# Side-chain recognition between an antibody Fv and a nucleotidyltransferase domain protein

The target was a polymerase beta nucleotidyltransferase domain-containing protein: MTCDSRVQPLLRNIVEQAKGDATILAVMLFGSTARGEQHPDSDVDICLVLEPGTYAPEVLMDTRLGYLAAFPADIQIFQQLPIYIRQRVLKEGKVLWCRDEDALYDLAWRTVQAFDDFKPLYDRYLDEVARDRP

The starting binder was an antibody Fv: VH: QVQLVQSGAEVKKPGSSVKVSCKASGGSFSKYIYSWVRQAPGQGLEWMGGILSFLDKINYAQKFQGRVTITADESTSTAYMELSSLRSEDTAVYYCARALGISIQKNGMGVWGQGTMVTVSS VL: QSVLTQPPSVSGAPGQRVTISCTGGNSDGEALLGVHWYQQLPGAAPKLLIYGDDKRASGVPDRFSGSQSGTSASLAITGLQADDEADYYCQSTDVFSGREFFGGGTQLTVL

A model of the two together, with the target as the first chain:
């Protein structure tokens, strides 16, 4: 009857596929849907968190495209995101499922540490851009 | 084994604020969600909000949005809940509770404080 | 806004089996995602019994079990004992808002 009634089966189906894919550590919901601000026309934003490891960029993209083809949702790969977006996904998102909570915690902790190292440099850049000097 | 110890009972006047503390011991503090749940006399449990401190990740129940502030101090392993603009119907026992992991959805609230009675009377 | 509905009371004789239902309210077609059950003895803080629909918390005897189907979940207690007399709450998470919500509670009386 409503957009909400279609979203729960979608999320369940994404999680079920991720459970069968050993490279996926966690499935996260983010964006307006995660904040409870979903509009009927809003996209469902999903971030797939892969197990720690070294992946060719093509493998990450193939994983993303596979989920995009299968599900009517915006699919992102956590390891493809810039650090400030990763931190935002972790802060604002909801963990729908994870394979190993200790591994996810370690990844989240490292992401926060990396963001903390990055944030002073990024703030300095924004301050420089905001000054009216080329 | 983690334990949650809350601050003592409080008596407050309508219109004032109360801040309840919840000190965690016996484990890591920052990696768990700490929730606040209240129970009015003879009533059921009511979730107020929660915090995951290392991410600065805070969520409030809609009913309390604008009146409740949840914070944490990692250096003292203490979570706080402040409720403002108190009314007589805010008279309740306030519990803190810790999730067993990052997600309450998967893990529930496995560790509970002893509760703090807050009485709001004119 | 999500609502969990529980019967206000249930009763059973010692040794019997009782079930306590927990049904999602106002959301069309919404399945419950991760239902947890809590026991609250008189004068005590709640205690987690069942998490993630059917997993027993540490120290909870196997005569307590949980199940979930669609918009409904159930707590079953077999071999009912006098000290099972308590209030029981179900709880779940609204996936969209990340907000937690409890059922209204069920008072179990052991006759």
């Amino acid at each position: 009857m409503t957009c909400d009634s279609r979203v729960q089966p979608l999320l369940r189906n994404i999680v079920e596929q991720a459970k069968g894919d050993a490279t996926i550590l966690a499935v996260m919901l983010f964006g307006s849907t995660a904040r409870g601000e979903q509009h009927p026309d809003s996209d469902v934003d999903i971030c797939l968190v892969l197990e720690p490891g070294t992946y060719a960029p093509e493998v990450l993209m193939d994983t993303r495209l596979g989920y995009l083809a299968a599900f009517p949702a915006d699919i992102q790969i956590f390891q493809q995101l810039p650090i400030y977006i990763r931190q935002r996904v972790l802060k604002e998102g909801k963990v729908l499922w994870c394979r190993d909570e200790d591994a996810l915690y370690d990844l989240a902790w490292r992401t926060v540490q990396a963001f903390d190292d990055f944030k002073p440099l990024y703030d300095r850049y924004l301050d420089e851009v905001a000054r009216d000097r080329p | 084994q983690v334990q949650l110890v809350q601050s003592g009972a409080e008596v407050k006047k309508p219109g004032s604020s109360v801040k309840v503390s919840c000190k965690a011991s016996g484990g890591s503090f920052s990696k768990y969600i700490y929730s606040w749940v209240r129970q009015a006399p003879g009533q059921g449990l009511e979730w107020m909000g929660g915090i995951l401190s290392f991410l600065d990740k805070i969520n409030y129940a809609q009913k309390f949005q604008g009146r409740v502030t949840i914070t944490a101090d990692e250096s003292t392993s203490t979570a706080y809940m402040e409720l403002s603009s108190l009314r007589s119907e805010d008279t309740a026992v306030y519990y803190c509770a810790r999730a067993l992991g990052i997600s309450i959805q998967k893990n529930g609230m496995g560790v509970w404080g002893q509760g703090t009675m807050v009485t709001v009377s004119s | 806004q999500s609502v969990l509905t529980q019967p206000p009371s249930v009763s059973g004789a010692p040794g019997q089996r009782v079930t306590i239902s927990c049904t999602g309210g106002n959301s069309d077609g919404e399945a419950l995602l991760g239902v947890h059950w809590y026991q609250q003895l008189p004068g005590a803080a709640p205690k987690l019994l069942i998490y993630g629909d059917d997993k027993r918390a540490s120290g909870v005897p196997d005569r307590f079990s949980g199940s979930q189907s669609g918009t409904s979940a159930s707590l079953a207690i077999t071999g009912l004992q006098a000290d099972d007399e308590a209030d029981y709450y179900c709880q779940s998470t609204d996936v969209f808002s990340g907000r937690e919500f409890f059922g209204g509670g069920t008072q179990l009386t052991v006759l």

Residues are numbered sequentially along each chain, and those of the antibody are marked heavy or light. All structures and binding outcomes were estimated by computation, and none was measured.

The site had three parts. A target helix presented Y105, A108, W109 and V112 to the heavy chain, with acidic E101 and D102 nearby. Target residues L90 to C98 ran from a helix into a strand and offered backbone groups for hydrogen bonding. The target's N-terminal segment, around D4, V7 and Q8, faced the light chain.

## Trial 1: heavy L55->G + light G98->S

Heavy L55, in CDR-H2, rested against target L90 and V112, while light G98, in CDR-L3, grazed target K94. The prediction for L55->G + G98->S: a far worse binder than the starting design.

The variant could not be placed reliably on the target. Glycine removes a hydrophobic side chain and loosens the backbone, which was a plausible cause, although the serine may also have contributed.

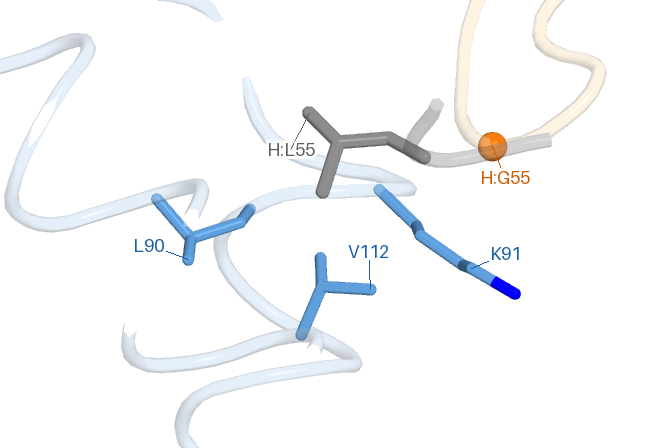
Heavy L55->G beside target L90, K91 and V112, with the old side chain in gray, the new residue in orange and the target's residues in blue. Dashes in these pictures mark polar contacts in a single prediction; the text goes by what most predictions agree on, which may be fewer bonds.

## Trial 2: heavy K57->Y + heavy N59->E

In CDR-H2, heavy K57 hydrogen-bonded to the backbone of target L90, K91 and G93, and lay near the like charge of target K94, which heavy N59 brushed. Summed up briefly, the predicted binding of K57->Y + N59->E was far worse.

No dependable complex emerged. Tyrosine probably could not replace an ammonium group that served several backbone carbonyls at once, though its effect was not separated from that of the glutamate.

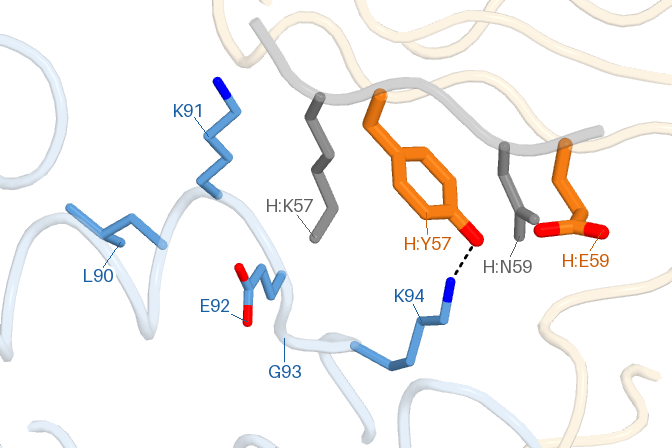
Heavy K57->Y + heavy N59->E beside target L90 through K94.

## Trial 3: heavy F54->L + light E100->I

Heavy F54, in CDR-H2, lay on target Y105, A108, W109 and V112. Light E100, in CDR-L3, had no lasting contact with the target. Relative to the starting design, F54->L + E100->I was predicted to favor complex formation, and both mutations were kept.

Heavy L54 covered the same helical patch, and light I100 stayed out of steady contact. Elsewhere, heavy S30 gained a hydrogen bond to target Y105, heavy S103 settled against target V95, and heavy Q105 bonded to that valine's backbone. Heavy K57 lost its bond to the backbone of target K91. The smaller leucine may have let neighboring loops seat more closely, but an indirect effect of the isoleucine was also possible.

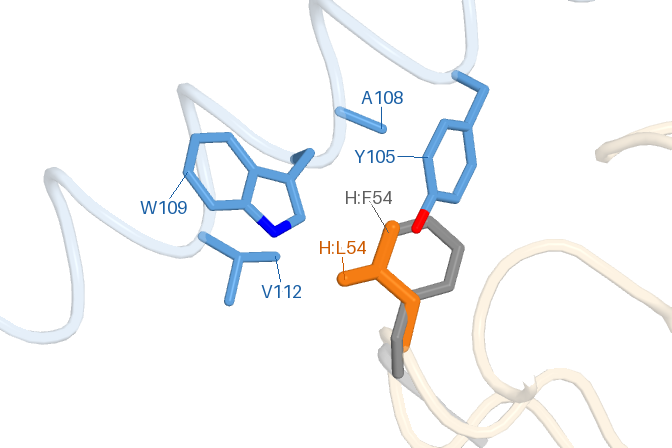
Heavy F54->L beside target Y105, A108, W109 and V112.

## Trial 4: heavy K31->V + light F96->R

Heavy K31, in CDR-H1, formed a salt bridge with target D102 and leaned on target Y105. Light F96, in CDR-L3, sat against target Q8 and L11. On the predictions, I'd call K31->V + F96->R a loser for binding by a wide margin.

The variant had no reliable binding geometry. One mutation removed a charge partner and the other put a charge where a nonpolar ring had been, so either could have been responsible.

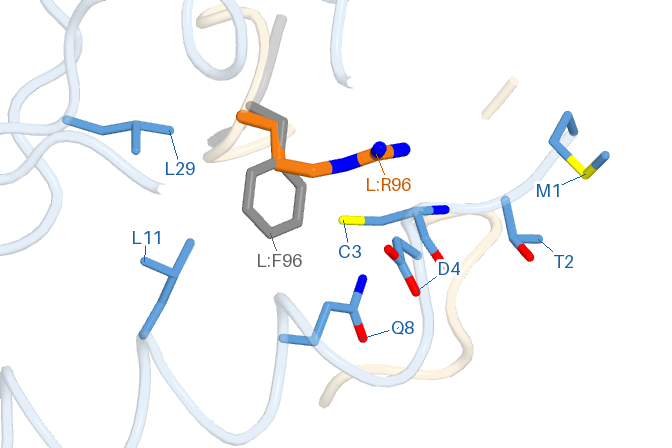
Light F96->R, overlaid on the earlier design's pose, near target C3, D4, Q8, L11 and L29.

## Trial 5: heavy L54->V + heavy L55->V

Heavy L54 covered the patch around target W109, and heavy L55 now touched target L90 and K91. With L54->V + L55->V, predicted affinity was sharply lowered relative to the best design so far.

New contacts could not be assigned with confidence. Valine is shorter than leucine and branches next to the backbone, so the result suggested that at least one position needed reach or shape as well as hydrophobicity.

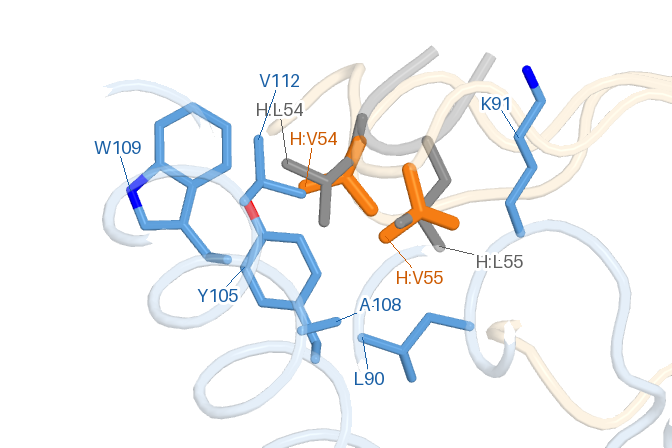
Heavy L54->V + heavy L55->V beside target L90, K91, Y105, A108, W109 and V112.

## Trial 6: light G98->K

Light G98 made only glancing contact with target K94. The computed result of G98->K: a far worse binder.

No convincing pose was found. Repulsion from target K94 was one possible reason. The loop may also have lacked room for a side chain, or needed a backbone conformation that suits glycine.

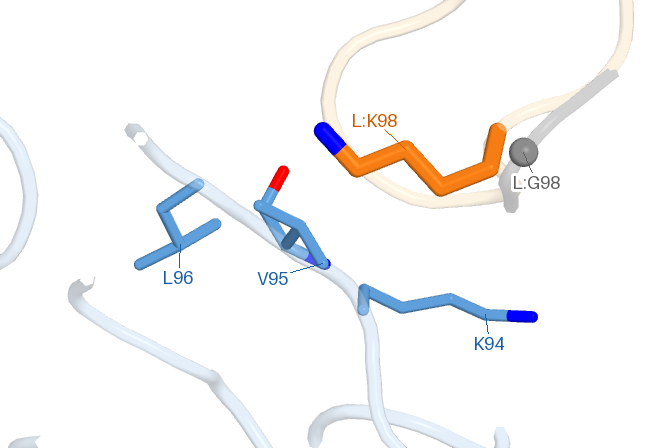
Light G98->K, overlaid on the earlier design's pose, near target K94, V95 and L96.

## Trial 7: light F96->L

The ring of light F96 lay against target Q8 and L11. In a word, predicted binding with F96->L was worse, and greatly so.

The variant's position on the target was uncertain. Since leucine preserved the nonpolar character, this isolated mutation suggested that the size or flat face of the ring mattered.

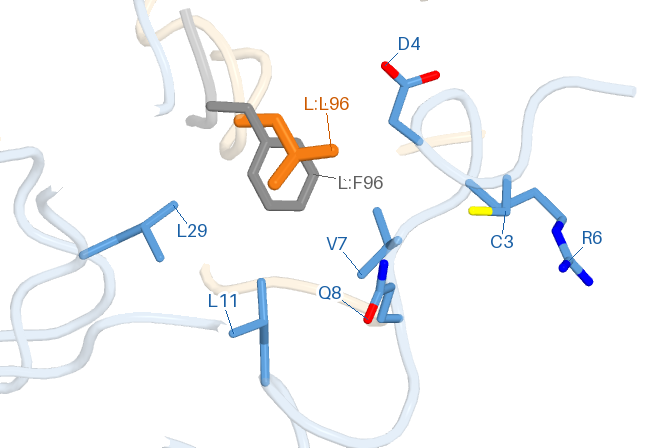
Light F96->L among target C3, D4, V7, Q8, L11 and L29.

## Trial 8: heavy K31->R + light G29->L

Heavy K31 paired with target D102 and rested on target Y105, whereas light G29, in CDR-L1, made no steady contact. Relative to the best design so far, K31->R + G29->L seemed to favor complex formation in the calculations, and both were carried forward.

Heavy R31 kept the lysine's contacts and added a salt bridge to target D106. Light L29 only grazed target M1, but light L32 now met target L11 and R12, and light F96 reached target T33. Heavy Q105 lost its bond to target V95, and light E30 its packing against target Q8. Arginine's broad guanidinium group can span two carboxylates, which may have helped, as may the repacking of the light chain.

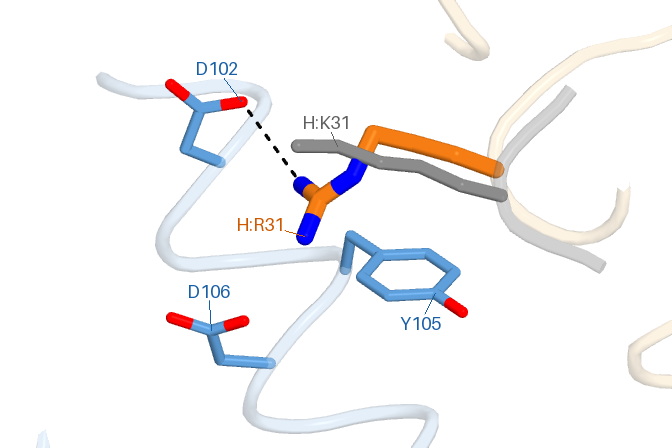
Heavy K31->R beside target D102, Y105 and D106.

## Trial 9: heavy S30->N

Heavy S30, in CDR-H1, hydrogen-bonded to target Y105. I'd call S30->N a predicted winner for binding the target, and it joined the best design so far.

Heavy N30 bonded to the same tyrosine. The longer amide may have offered better geometry, but the contacts alone did not explain the gain.

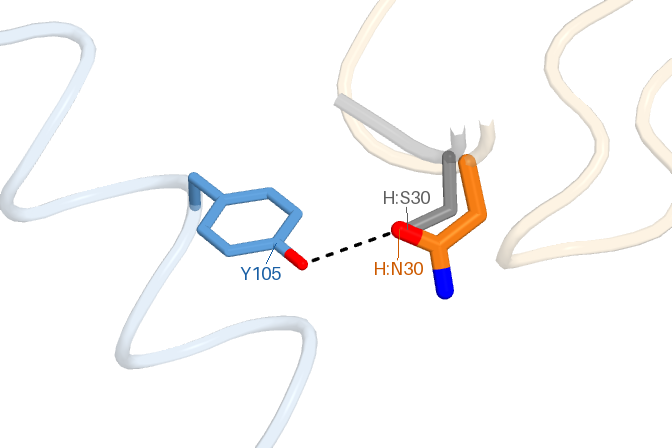
Heavy S30->N beside target Y105.

## Trial 10: light G98->R

Light G98 still sat just within reach of target K94. With G98->R, expected affinity fell far below that of the best design so far.

As with lysine, no trustworthy pose resulted. A long cation seemed unsuited to this spot, although charge, bulk and the loss of glycine's flexibility could not be told apart.

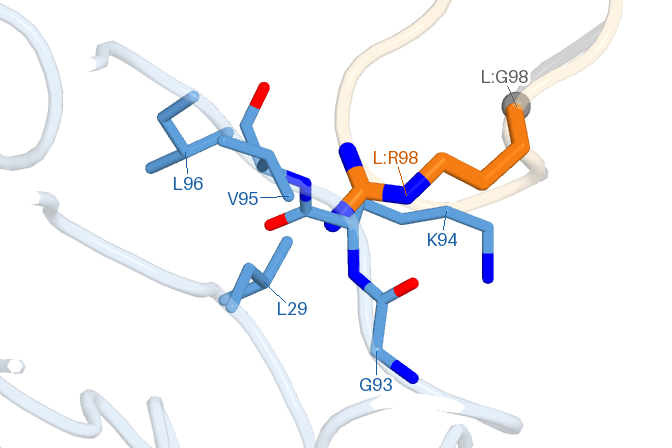
Light G98->R, overlaid on the earlier design's pose, near target L29 and G93 through L96.

## Trial 11: heavy L55->K

Heavy L55 made a hydrophobic contact with target L90. The prediction for L55->K: a much worse binder.

The complex could not be modelled with confidence. Lysine had the length but would have brought a charge to a nonpolar contact. Together with the glycine and valine variants, it pointed to a need for both leucine's shape and its hydrophobicity.

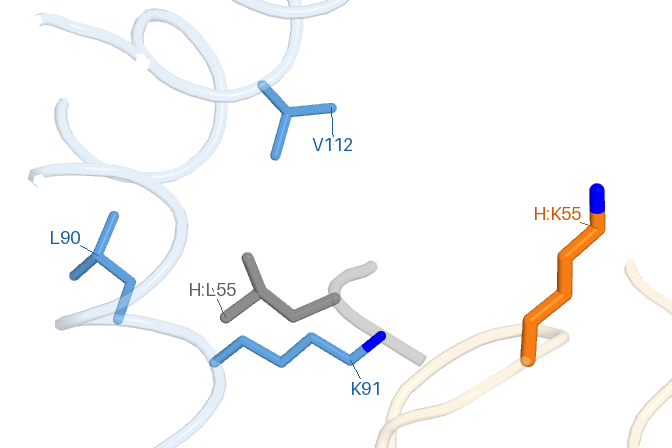
Heavy L55->K, overlaid on the earlier design's pose, near target L90, K91 and V112.

## Trial 12: heavy G101->R + light L33->F

Heavy G101, in CDR-H3, brushed target E101, and light L33, in CDR-L1, lightly touched target L96. In short, computed binding with G101->R + L33->F was far worse.

Both new side chains nevertheless found partners: heavy R101 formed a salt bridge with target D102, and light F33 lay against target L96. Heavy K57 also regained its bond to target K91, and light F96 met target D4. However, heavy I102 lost its backbone hydrogen bond to target E101 and its contact with target L104, and heavy S103 left target V95. Disturbing CDR-H3 probably cost more than the additions returned.

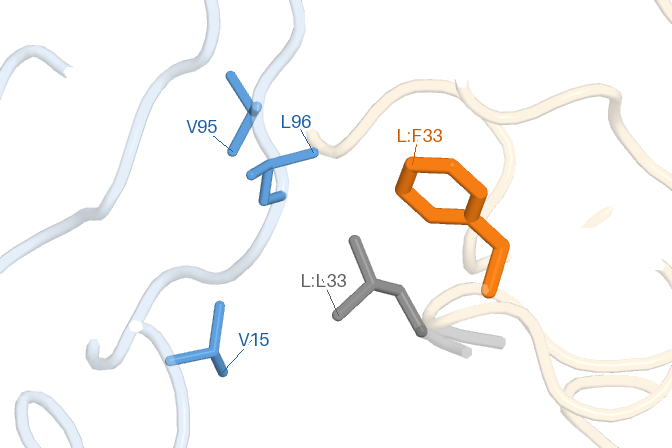
Light L33->F beside target V15, V95 and L96.

## Trial 13: heavy K106->E

Heavy K106, in CDR-H3, lay against target E101. Relative to the best design so far, K106->E was predicted to favor complex formation, and it was retained.

Heavy E106 remained against target E101, now bringing like charges close together. That would ordinarily be unfavorable, and the contacts left the improvement unexplained.

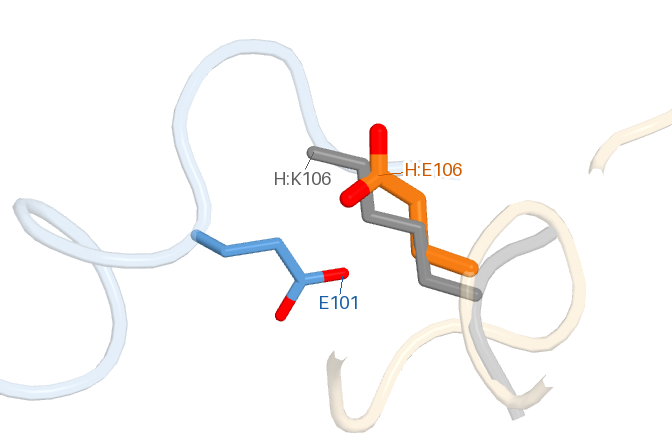
Heavy K106->E beside target E101.

## Trial 14: light L29->F + light G98->L

Light L29 now skimmed target Q8, and light G98 skimmed target K94. As modelled, I'd call L29->F + G98->L a loser for binding, by a large margin.

Light F29 made a backbone hydrogen bond to target Q8, and light L98 rested on target K94, neither of which accounted for the loss. Every variant that replaced light G98 had fared badly, even with an uncharged residue, hinting that glycine itself mattered. The phenylalanine could not be ruled out, however.

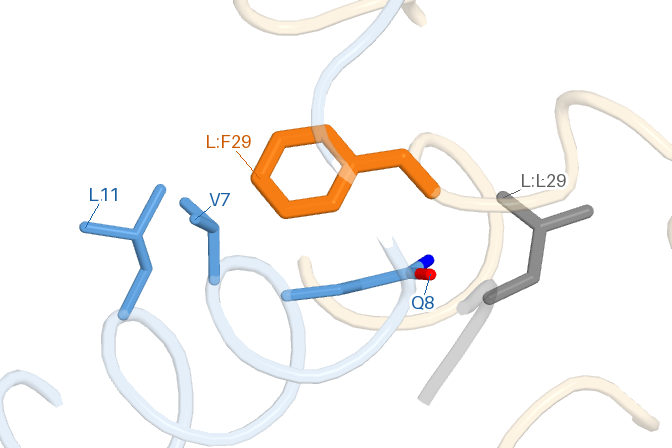
Light L29->F beside target V7, Q8 and L11.

## Trial 15: light E30->D + light F96->Y

Light E30, in CDR-L1, scarcely reached target Q8, while light F96 was nested among target C3, V7, Q8, L11, L29 and T33. With E30->D + F96->Y, predicted affinity was neither appreciably raised nor lowered, and the pair was not adopted.

Light D30 grazed target Q8 and R12, light Y96 retained target V7, L29 and T33, and light D28 lost its backbone hydrogen bond to target Q8. Set beside the leucine and arginine variants, this suggested that an aromatic ring was the important feature at light position 96.

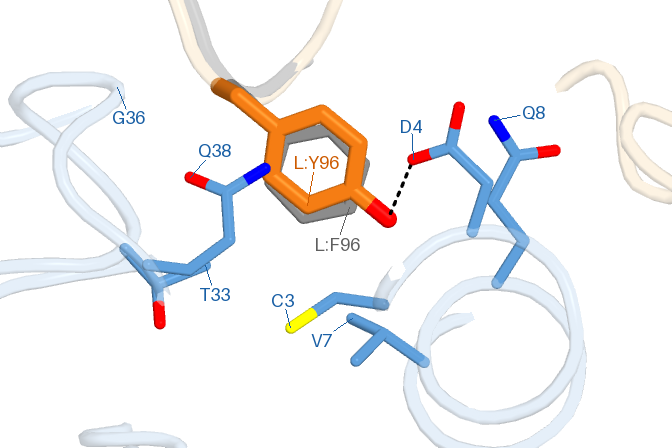
Light F96->Y among target C3, D4, V7, Q8, T33, G36 and Q38.

## Trial 16: heavy I102->P

Heavy I102, in CDR-H3, touched target V95 and L104, and its backbone hydrogen-bonded to target E101. The computed result of I102->P: a far worse binder.

Heavy P102 only brushed target V95 and E101. Backbone hydrogen bonds from heavy S103 to target E101 and from light D28 to target Q8 also disappeared, although light V95 gained contact with target L11. Proline lacks an amide hydrogen and restricts the backbone, so it probably both removed a donor and reshaped the loop.

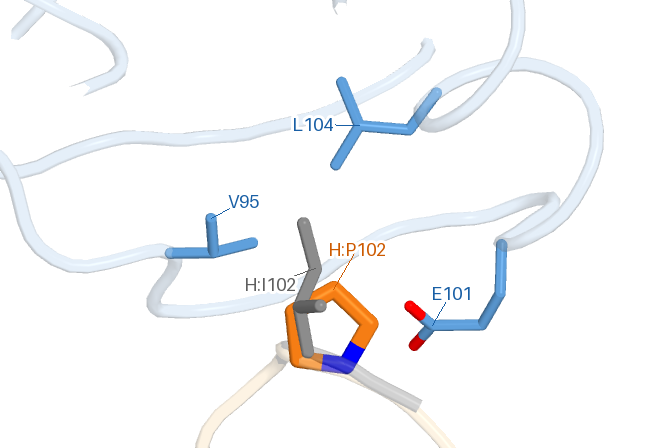
Heavy I102->P beside target V95, E101 and L104.

## The final design and what the target wants

The best design overall came from trial 13 and carried heavy S30->N + K31->R + F54->L + K106->E and light G29->L + E100->I. It was predicted to bind far better than the start, with a confidently modelled interface.

Its sequence was: VH: QVQLVQSGAEVKKPGSSVKVSCKASGGSFNRYIYSWVRQAPGQGLEWMGGILSLLDKINYAQKFQGRVTITADESTSTAYMELSSLRSEDTAVYYCARALGISIQENGMGVWGQGTMVTVSS VL: QSVLTQPPSVSGAPGQRVTISCTGGNSDLEALLGVHWYQQLPGAAPKLLIYGDDKRASGVPDRFSGSQSGTSASLAITGLQADDEADYYCQSTDVFSGRIFFGGGTQLTVL

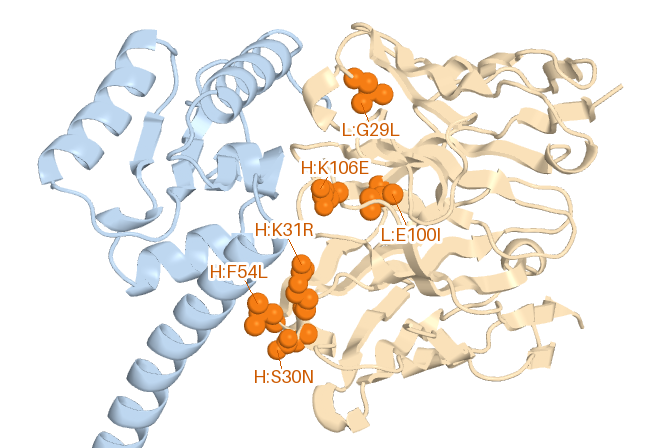
The whole final complex, with the target in pale blue, the binder in pale orange and the side chains that differ from the start as orange spheres.

Along the helix bearing target Y105, the predictions favored asparagine as a hydrogen-bonding partner at heavy 30, a cation facing target D102 at heavy 31, and leucine at heavy 54. The evidence for the last two came only from paired mutations. Near target L90, they favored leucine at heavy 55 and, less certainly, lysine at heavy 57 to engage the target backbone.

In CDR-H3, the favored arrangement had heavy I102 and S103 against target V95 with their backbones bonded to target E101, and heavy I104 paired backbone to backbone with target V95. Glutamate was preferred to lysine at heavy 106, for no evident reason. On the light chain, the predictions favored an aromatic ring at 96 and glycine at 98.

They argued against shortening the CDR-H2 leucines, placing a positive charge at heavy 55 or light 98, putting proline at heavy 102, and adding side-chain contacts at the expense of those CDR-H3 already made.